# Side-chain requirements for a minibinder against a metagenomic protein

The target was a putative structural protein identified in metagenomes, and the sequence used may represent a single domain of it. The site considered here lay on a helical surface toward its C-terminal end.

Target sequence: MRKVNIGEEHCTMVMCKDEPGAGGACHEYLVRASNDTVVFANVSFQNGAIKENGVNGCQNEDLIAIVINRLQGFQSGDFNCRENAIAITKLEEAMLWLNKRTNDRISRGVEGMSVV

Starting sequence of the 93-residue minibinder: GVSDLSDEDKAAIRRLLEAFRGALRRGDTDPYTDDIRRFLRRYAEYFDDPAQRFKTFFNLYLFFKEDGDERMAAQAAALLDRAIDSLLAALRQ

Modelled complex:
């Protein structure tokens, strides 16, 4: 298990539980308290192609959607701030690029099947 | 701020944004592209964050449209439509 060193470390930390798979990505993560063994989240990502393994985990997009939704909640009340508005916009922009990547792969797969 | 805009400017901006929203929903935005660029150049600072959000998705919409990616252009258009709501809300004072 190794610590993920992205962002500032305050009261929680992100840990990677597994080794990279064939695509170079890890699939099992947790979020824990920095000075305690309390675990706040366990995340299991889709491991292997859905066509071959079925749905067995979440997508990057699912975690981004959770964060967008939480920030939108803050924006509906007294915690509305410029930083959250900017963060939401950037996360939505990231979602568009992830969706484009997925769409391009689907198109090539459909095209490959048609062309074959 | 938006409070610094004249009533005449606010009315003109509202008319442009509503017309552009209609064009966006029809998929016929080409006639408005230059008008929107002029709006952003002249008025974006009066709106602050809502204008920056609109600009982000307007540029992505144009990128996907010019790339011929209709599905991604539609996704950018949906976010752009929401950004128009924020601009129109700022004008309602």
């Amino acid at each position: 298990m190794r610590k993920v060193n992205i962002g500032e470390e305050h009261c929680t930390m992100v840990m990677c539980k597994d080794e990279p798979g064939a695509g170079g990505a890890c699939h099992e993560y947790l979020v824990r308290a920095s000075n305690d063994t309390v675990v706040f989240a366990n995340v299991s990502f889709q491991n292997g192609a859905i066509k071959e393994n079925g749905v067995n985990g979440c997508q990057n997009e699912d975690l981004i959607a959770i964060v967008i939704n939480r920030l939108q909640g803050f924006q509906s009340g007294d915690f509305n701030c410029r930083e959250n508005a900017i963060a939401i916009t950037k996360l939505e922009e990231a979602m568009l690029w992830l969706n484009k990547r997925t769409n391009d792969r689907i198109s090539r797969g459909v095209e490959g099947m048609s062309v074959v | 701020g938006v409070s610094d805009l004249s009533d005449e400017d606010k009315a003109a901006i509202r008319r442009l944004l509503e017309a552009f929203r209609g064009a966006l929903r029809r998929g016929d935005t080409d006639p408005y592209t230059d008008d929107i660029r002029r709006f952003l150049r002249r008025y974006a600072e009066y709106f602050d964050d809502p204008a920056q959000r609109f600009k982000t998705f307007f540029n992505l919409y144009l990128f996907f449209k010019e790339d011929g990616d209709e599905r991604m252009a539609a996704q950018a258009a949906a976010l752009l439509d929401r950004a128009i709501d924020s601009l129109l809300a700022a004008l309602r004072q």

All structures and outcomes described here came from computed predictions, and no affinity was measured. A script made each mutant from the parent sequence, meaning the best design up to that point. Changed residues always belong to the binder. The starting design could not be placed reliably on the target, so its contacts were unknown.

## Helix 3 and the adjoining face of helix 4

With Arg53 to Tyr, in helix 3, the target was predicted to be bound less well than by the parent sequence. A flexible cation gave way to an aromatic ring, but neither design had a dependable binding mode to explain the loss.

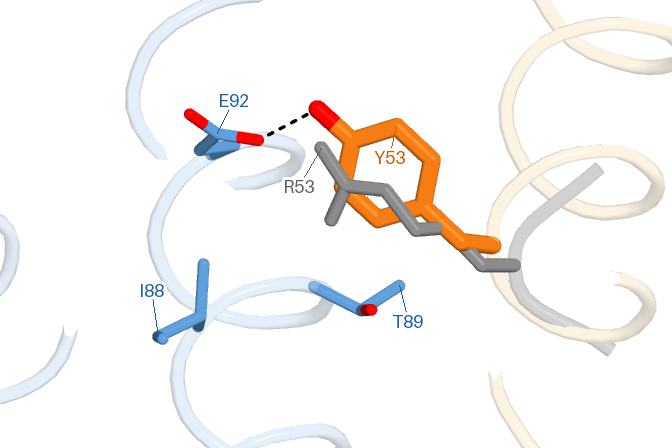
Binder Arg53 to Tyr, with the old side chain in gray, the new one in orange, and target Ile88, Thr89 and Glu92 in blue. Only one of the repeated predictions is pictured each time, with dashes for its possible hydrogen bonds; some don't hold up in repeat predictions, and the text doesn't count them.

Following Arg53 to Met and Leu60 to Phe in helix 3, with Leu79 to Lys in helix 4, the modelled complex showed impaired binding. Its geometry remained uncertain, and the effects of removing one charge, adding another and enlarging a hydrophobic residue could not be separated.

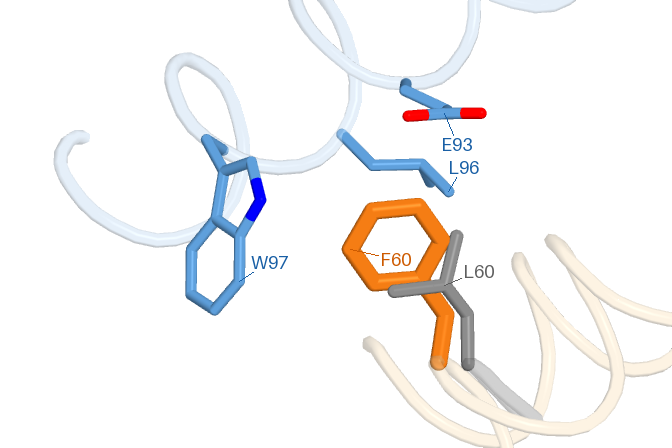
Binder Leu60 to Phe, with target Glu93, Leu96 and Trp97.

Relative to the parent sequence, Phe64 to Gly in helix 3 gave a poorer predicted binder. No contacts could be assigned, although glycine both removes a large nonpolar surface and tends to destabilize helices.

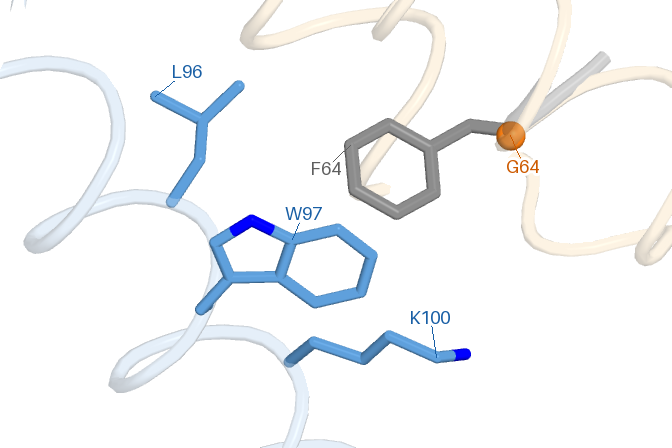
Binder Phe64 to Gly, with target Leu96, Trp97 and Lys100.

After Leu60 to Ile, the target was expected to be bound about as well as before. The change preserved size and hydrophobicity and left the placement unresolved. The parent sequence was retained.

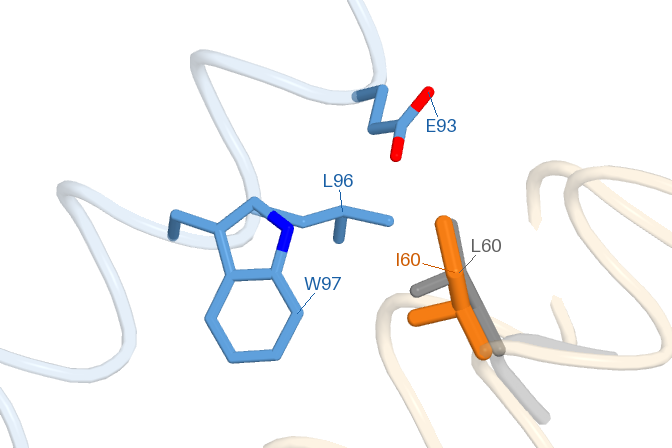
Binder Leu60 to Ile, with target Glu93, Leu96 and Trp97.

With Phe64 to Tyr, the complex showed weaker computed binding. The only addition was a hydroxyl, which suggested that a polar ring tip was unwelcome, though no trustworthy structure supported this reading.

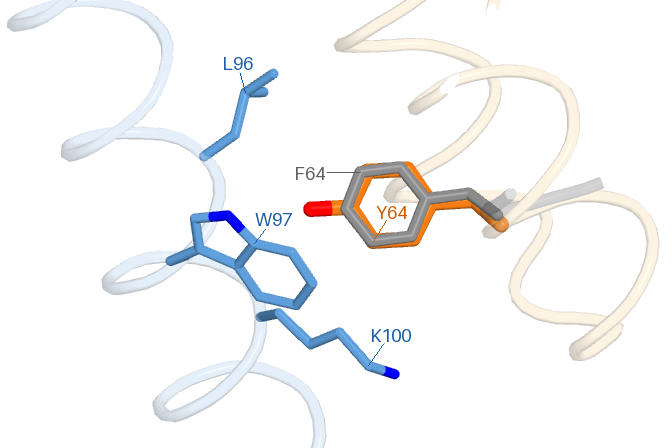
Binder Phe64 to Tyr, with target Leu96, Trp97 and Lys100.

Leu79 to Ser made the design a poorer predicted binder than its parent. The small polar residue may have removed useful hydrophobic packing, but whether within the binder or against the target could not be determined.

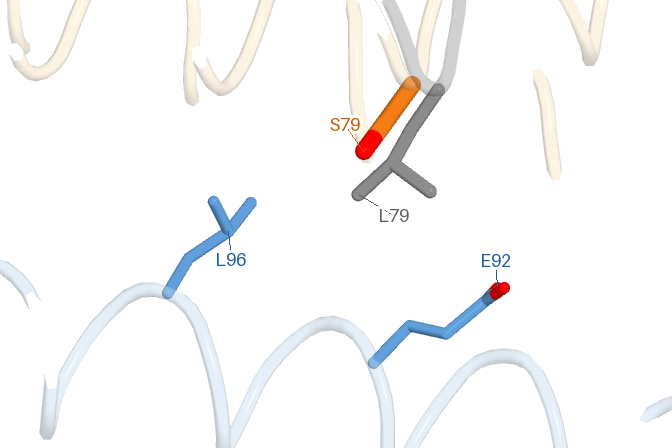
Binder Leu79 to Ser, with target Glu92 and Leu96.

Following Arg53 to His, Phe64 to Leu and Leu79 to Val, the target was predicted to be held more weakly. All three side chains lost reach, but with the binder's orientation still unsettled, no particular contact could be implicated.

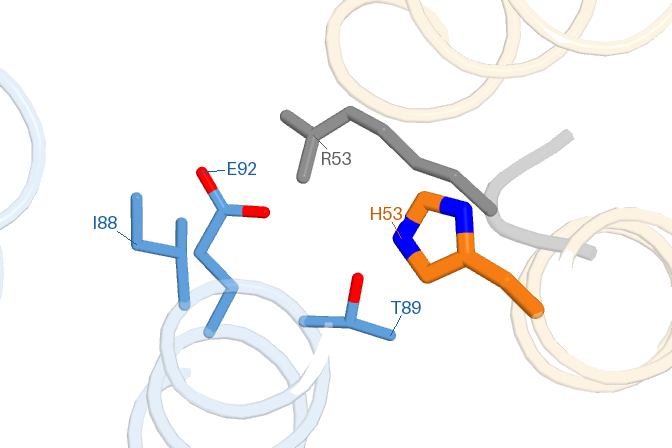
Binder Arg53 to His, with target Ile88, Thr89 and Glu92.

After Phe64 to Met, the modelled complex showed impaired binding and again lacked a reliable geometry. Since methionine is nonpolar but flexible, hydrophobicity alone appeared insufficient here. The starting design remained the parent sequence.

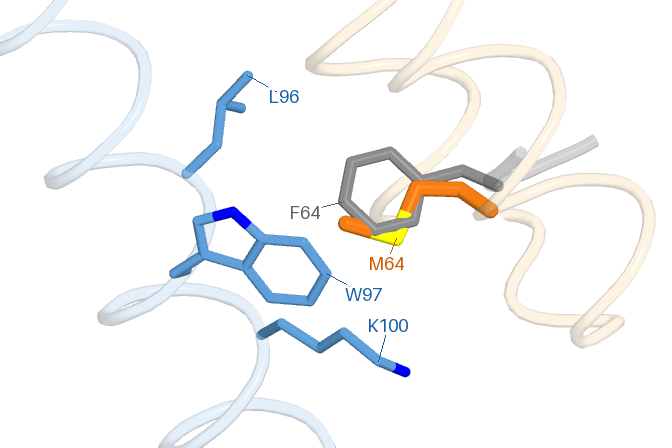
Binder Phe64 to Met, with target Leu96, Trp97 and Lys100.

## Along helix 3 and toward the C terminus

Relative to the parent sequence, Gln52 to Phe in helix 3 produced a better predicted binder, and the change was carried forward. The complex now adopted a well-defined arrangement, with Phe52 resting against target Ile86, Thr89 and Lys90. The ring probably suited this patch better than a polar amide, because isoleucine, the threonine methyl group and the lysine methylenes together offer a nonpolar surface.

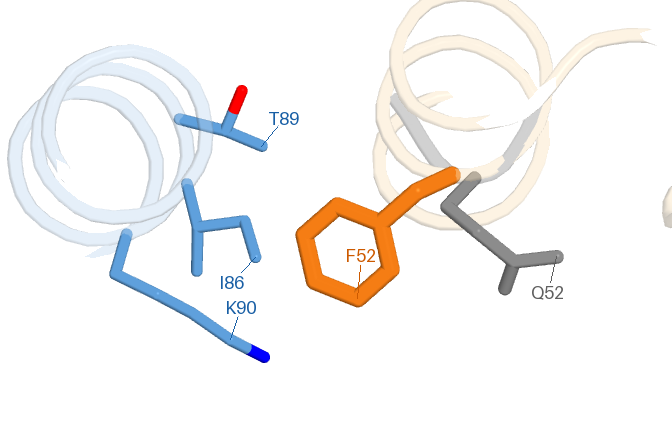
Binder Gln52 to Phe, with target Ile86, Thr89 and Lys90.

With Arg53 to Lys, Phe64 to Leu and Asp67 to Gln, all in helix 3, the target was predicted to be bound far less well than by the new parent. In that parent, Arg53 had formed a hydrogen bond to target Thr89 and a salt bridge with Glu92. Binder Phe64 had lain against target Trp97 and Lys100, and binder Asp67 had paired with the same lysine. The mutant lost its defined placement, perhaps because lysine cannot reproduce arginine's hydrogen bonding, leucine covers less surface, or glutamine lacks the charge.

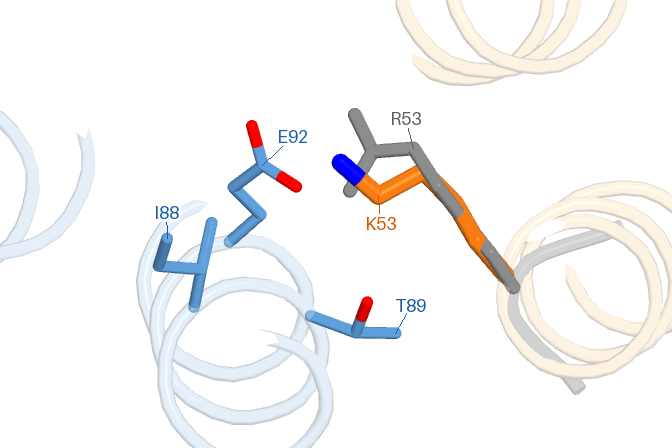
Binder Arg53 to Lys, with target Ile88, Thr89 and Glu92.

Following Leu88 to Ile in helix 4, the complex showed essentially unchanged computed binding. Neither residue made persistent contact with the target, consistent with a conservative change outside the interface. It was not adopted.

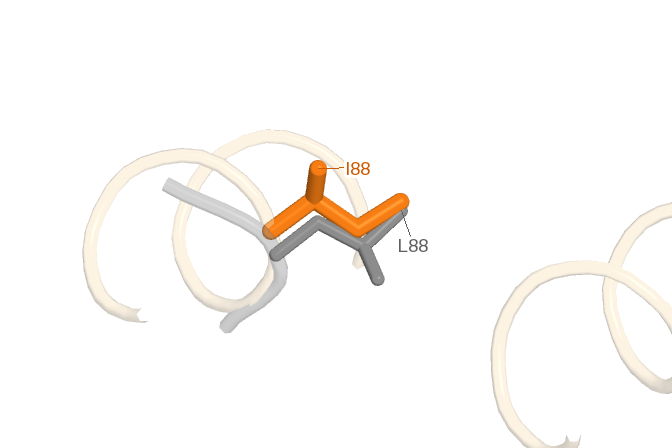
Binder Leu88 to Ile, with no target residue near enough to be drawn.

Asp49 to Tyr and Asp67 to Ser in helix 3, together with Ala76 to Asn in helix 4, made a far poorer predicted binder. Asp49 had packed against target Arg82 and Ala85 and formed a salt bridge with the arginine, while binder Ala76 had only grazed target Leu96. The mutant could not be positioned reliably. Removing the charged partners of both target Arg82 and Lys100 was a plausible cause, although the added tyrosine or asparagine could also have interfered.

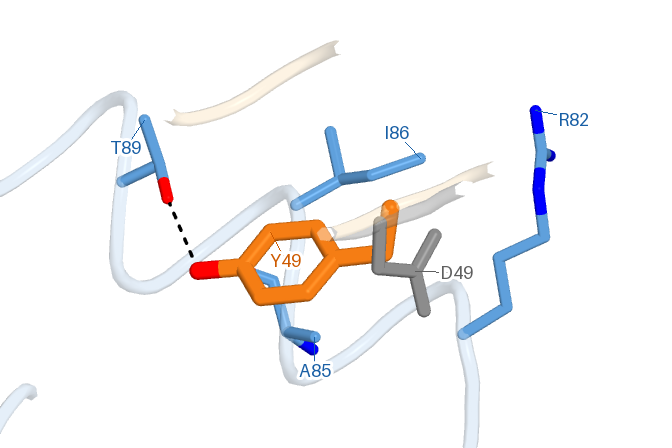
Binder Asp49 to Tyr, with target Arg82, Ala85, Ile86 and Thr89.

## The centre of the interface and the region around target Lys100

After Arg53 to His, Thr56 to Phe and Phe57 to Asp in helix 3, the target was expected to be bound much more weakly, and no clear binding mode survived. All three original residues had touched target Thr89, and Arg53 and Phe57 had also engaged target Glu92. A ring at position 56 may have crowded the threonine, while Asp57 would have brought a negative charge toward the glutamate just as its arginine partner disappeared.

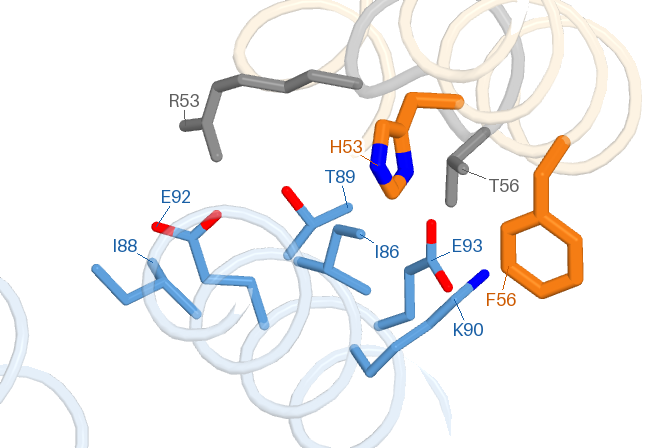
Binder Thr56 to Phe and Arg53 to His, with target residues including Thr89, Lys90, Glu92 and Glu93.

With Asp69 to His, in the loop between helices 3 and 4, the modelled complex showed severely impaired binding. Asp69 had formed a salt bridge with target Lys100 while lying near the like charge of target Asp104. Histidine left the placement uncertain, so this single change suggested that the attraction outweighed the repulsion, though the aspartate may also have shaped the loop.

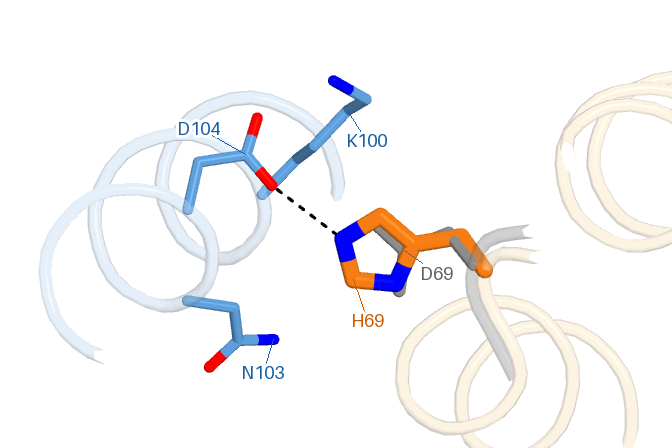
Binder Asp69 to His, with target Lys100, Asn103 and Asp104.

Relative to the parent sequence, Phe52 to Ile, Arg53 to Tyr and Met72 to Glu gave a much poorer predicted binder with no dependable orientation. Met72, in helix 4, had nestled among target Leu96, Asn99, Lys100 and Asn103, where a carboxylate would probably be costly to bury. The simultaneous loss of the Phe52 ring and the Arg53 salt bridge prevented attribution to any one change.

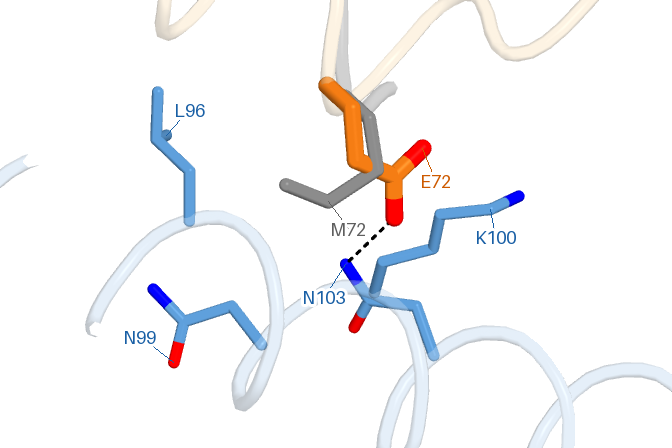
Binder Met72 to Glu, with target Leu96, Asn99, Lys100 and Asn103.

Following Ala19 to Pro in helix 1, with Phe63 to Tyr and Phe64 to Trp in helix 3, the target was predicted to be bound better, and all three changes entered the parent sequence. Position 19 had no lasting target contact in either form, and position 63 lay against target Trp97 in both. At position 64, packing shifted from target Trp97 and Lys100 to Leu96 and Trp97. The broad indole may have covered this hydrophobic pair more fully, which would fit the poorer results with glycine, leucine, methionine and polar-tipped tyrosine, but its contribution was not isolated.

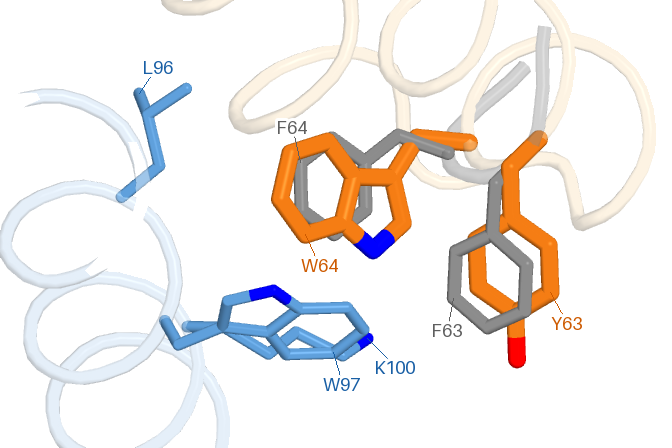
Binder Phe64 to Trp and Phe63 to Tyr, with target Leu96, Trp97 and Lys100.

After Phe52 to Ile, Phe57 to Tyr and Leu60 to Ile, the complex showed greatly impaired computed binding and lost its defined geometry. Phe52 had covered target Ile86, Thr89 and Lys90, binder Phe57 had met target Thr89, Glu92 and Leu96, and binder Leu60 had met target Glu93 and Trp97. Leu60 to Ile had been roughly neutral earlier, which pointed tentatively to the two phenylalanines, although that comparison involved a parent with no settled placement.

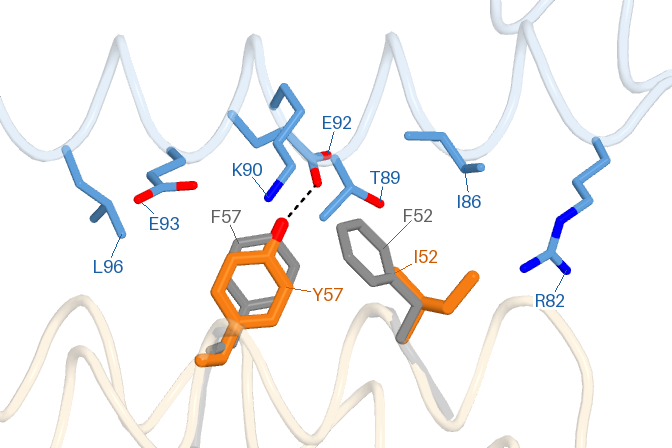
Binder Phe57 to Tyr and Phe52 to Ile, with target residues including Ile86, Thr89, Lys90, Glu92 and Leu96.

## The rim of the interface and the supporting scaffold

Relative to the parent sequence, Leu5 to Ile in the N-terminal loop, Asp49 to Ala in helix 3 and Arg71 to Val in helix 4 made a far better predicted binder, and all were kept. Position 5 made no sustained target contact before or after. Ala49 gave up the salt bridge to target Arg82 and only brushed Ala85 and Ile86. Binder Arg71 had lightly touched target Asn103 and Ile106, of which Val71 reached only the former. Binder Arg53 also lost its hydrogen bond to target Thr89. These contacts did not explain the gain, but they showed that both polar interactions were dispensable in this background.

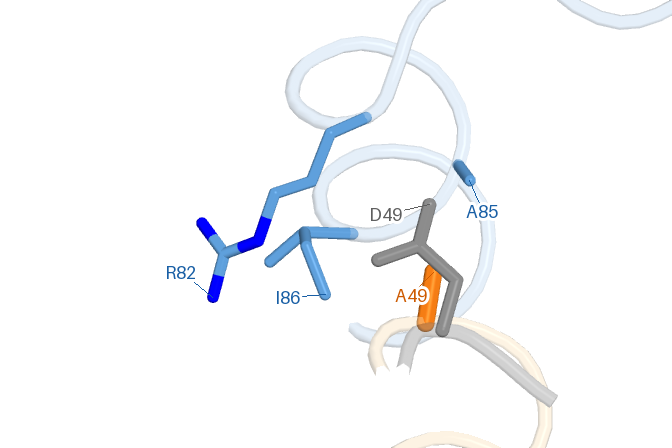
Binder Asp49 to Ala, with target Arg82, Ala85 and Ile86.

With Pro50 to Leu and Phe58 to Val in helix 3, and Ile84 to Thr in helix 4, the target was predicted to be bound better than by the parent sequence, and the mutant was adopted. None of these positions steadily touched the target in either design, so any benefit was presumably indirect, perhaps through the shape or packing of the helices.

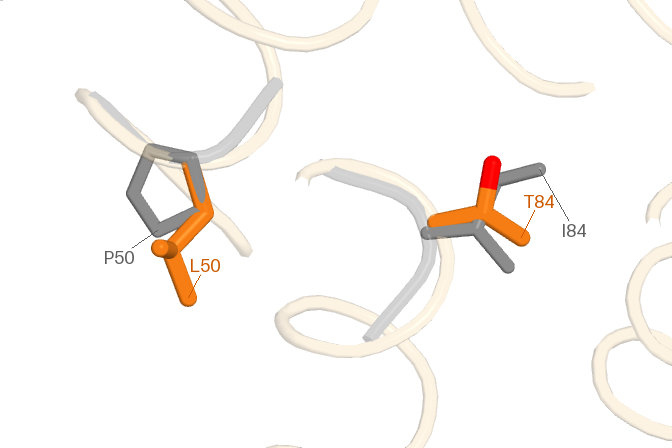
Binder Pro50 to Leu and Ile84 to Thr, with no target residue near enough to be drawn.

## The interface as a whole

This last mutant was the best design overall, with a confidently modelled interface and far better predicted binding than the starting design. It carried Ile5, Pro19, Ala49, Leu50, Phe52, Val58, Tyr63, Trp64, Val71 and Thr84 in place of the original residues.

Final sequence: GVSDISDEDKAAIRRLLEPFRGALRRGDTDPYTDDIRRFLRRYAEYFDALAFRFKTFVNLYLYWKEDGDEVMAAQAAALLDRATDSLLAALRQ

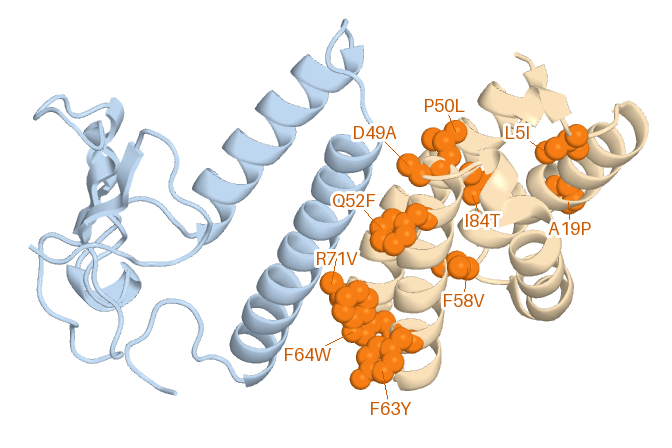
The final complex, with the target in pale blue, the binder in pale orange, and side chains that differ from the starting design as orange spheres.

The predictions favored a largely hydrophobic stripe along binder helix 3. Its best-supported element was the aromatic Phe52 against target Ile86, Thr89 and Lys90, the only change that improved a design on its own. A compact Thr56 met target Thr89 and Glu93, the Phe57 ring met target Thr89, Glu92 and Leu96, and aliphatic Leu60 met target Glu93 and Trp97. A large ring at position 64 completed the stripe, with Trp64 covering target Leu96, Trp97 and, in the final model, Lys100. From binder helix 4, nonpolar Met72 and Leu79 also converged on target Leu96.

Around this stripe, the favored design placed complementary polar groups. Binder Asp48, Arg53 and Asp69 formed salt bridges with target Arg82, Glu92 and Lys100, respectively, and binder Gln75 formed a hydrogen bond to target Asn99. Single changes supported keeping Arg53 and Asp69, whereas Asp48 and Gln75 were never varied, and alanine sufficed at position 49. The predictions argued against losing the charge at 53 or 69, placing a small, flexible or hydroxyl-tipped residue at 64, or making 79 small and polar. Less directly, from combined changes, they disfavored removing the ring at 52 or the acid at 67, adding bulk at 56, and introducing polarity or charge at 57 or 72.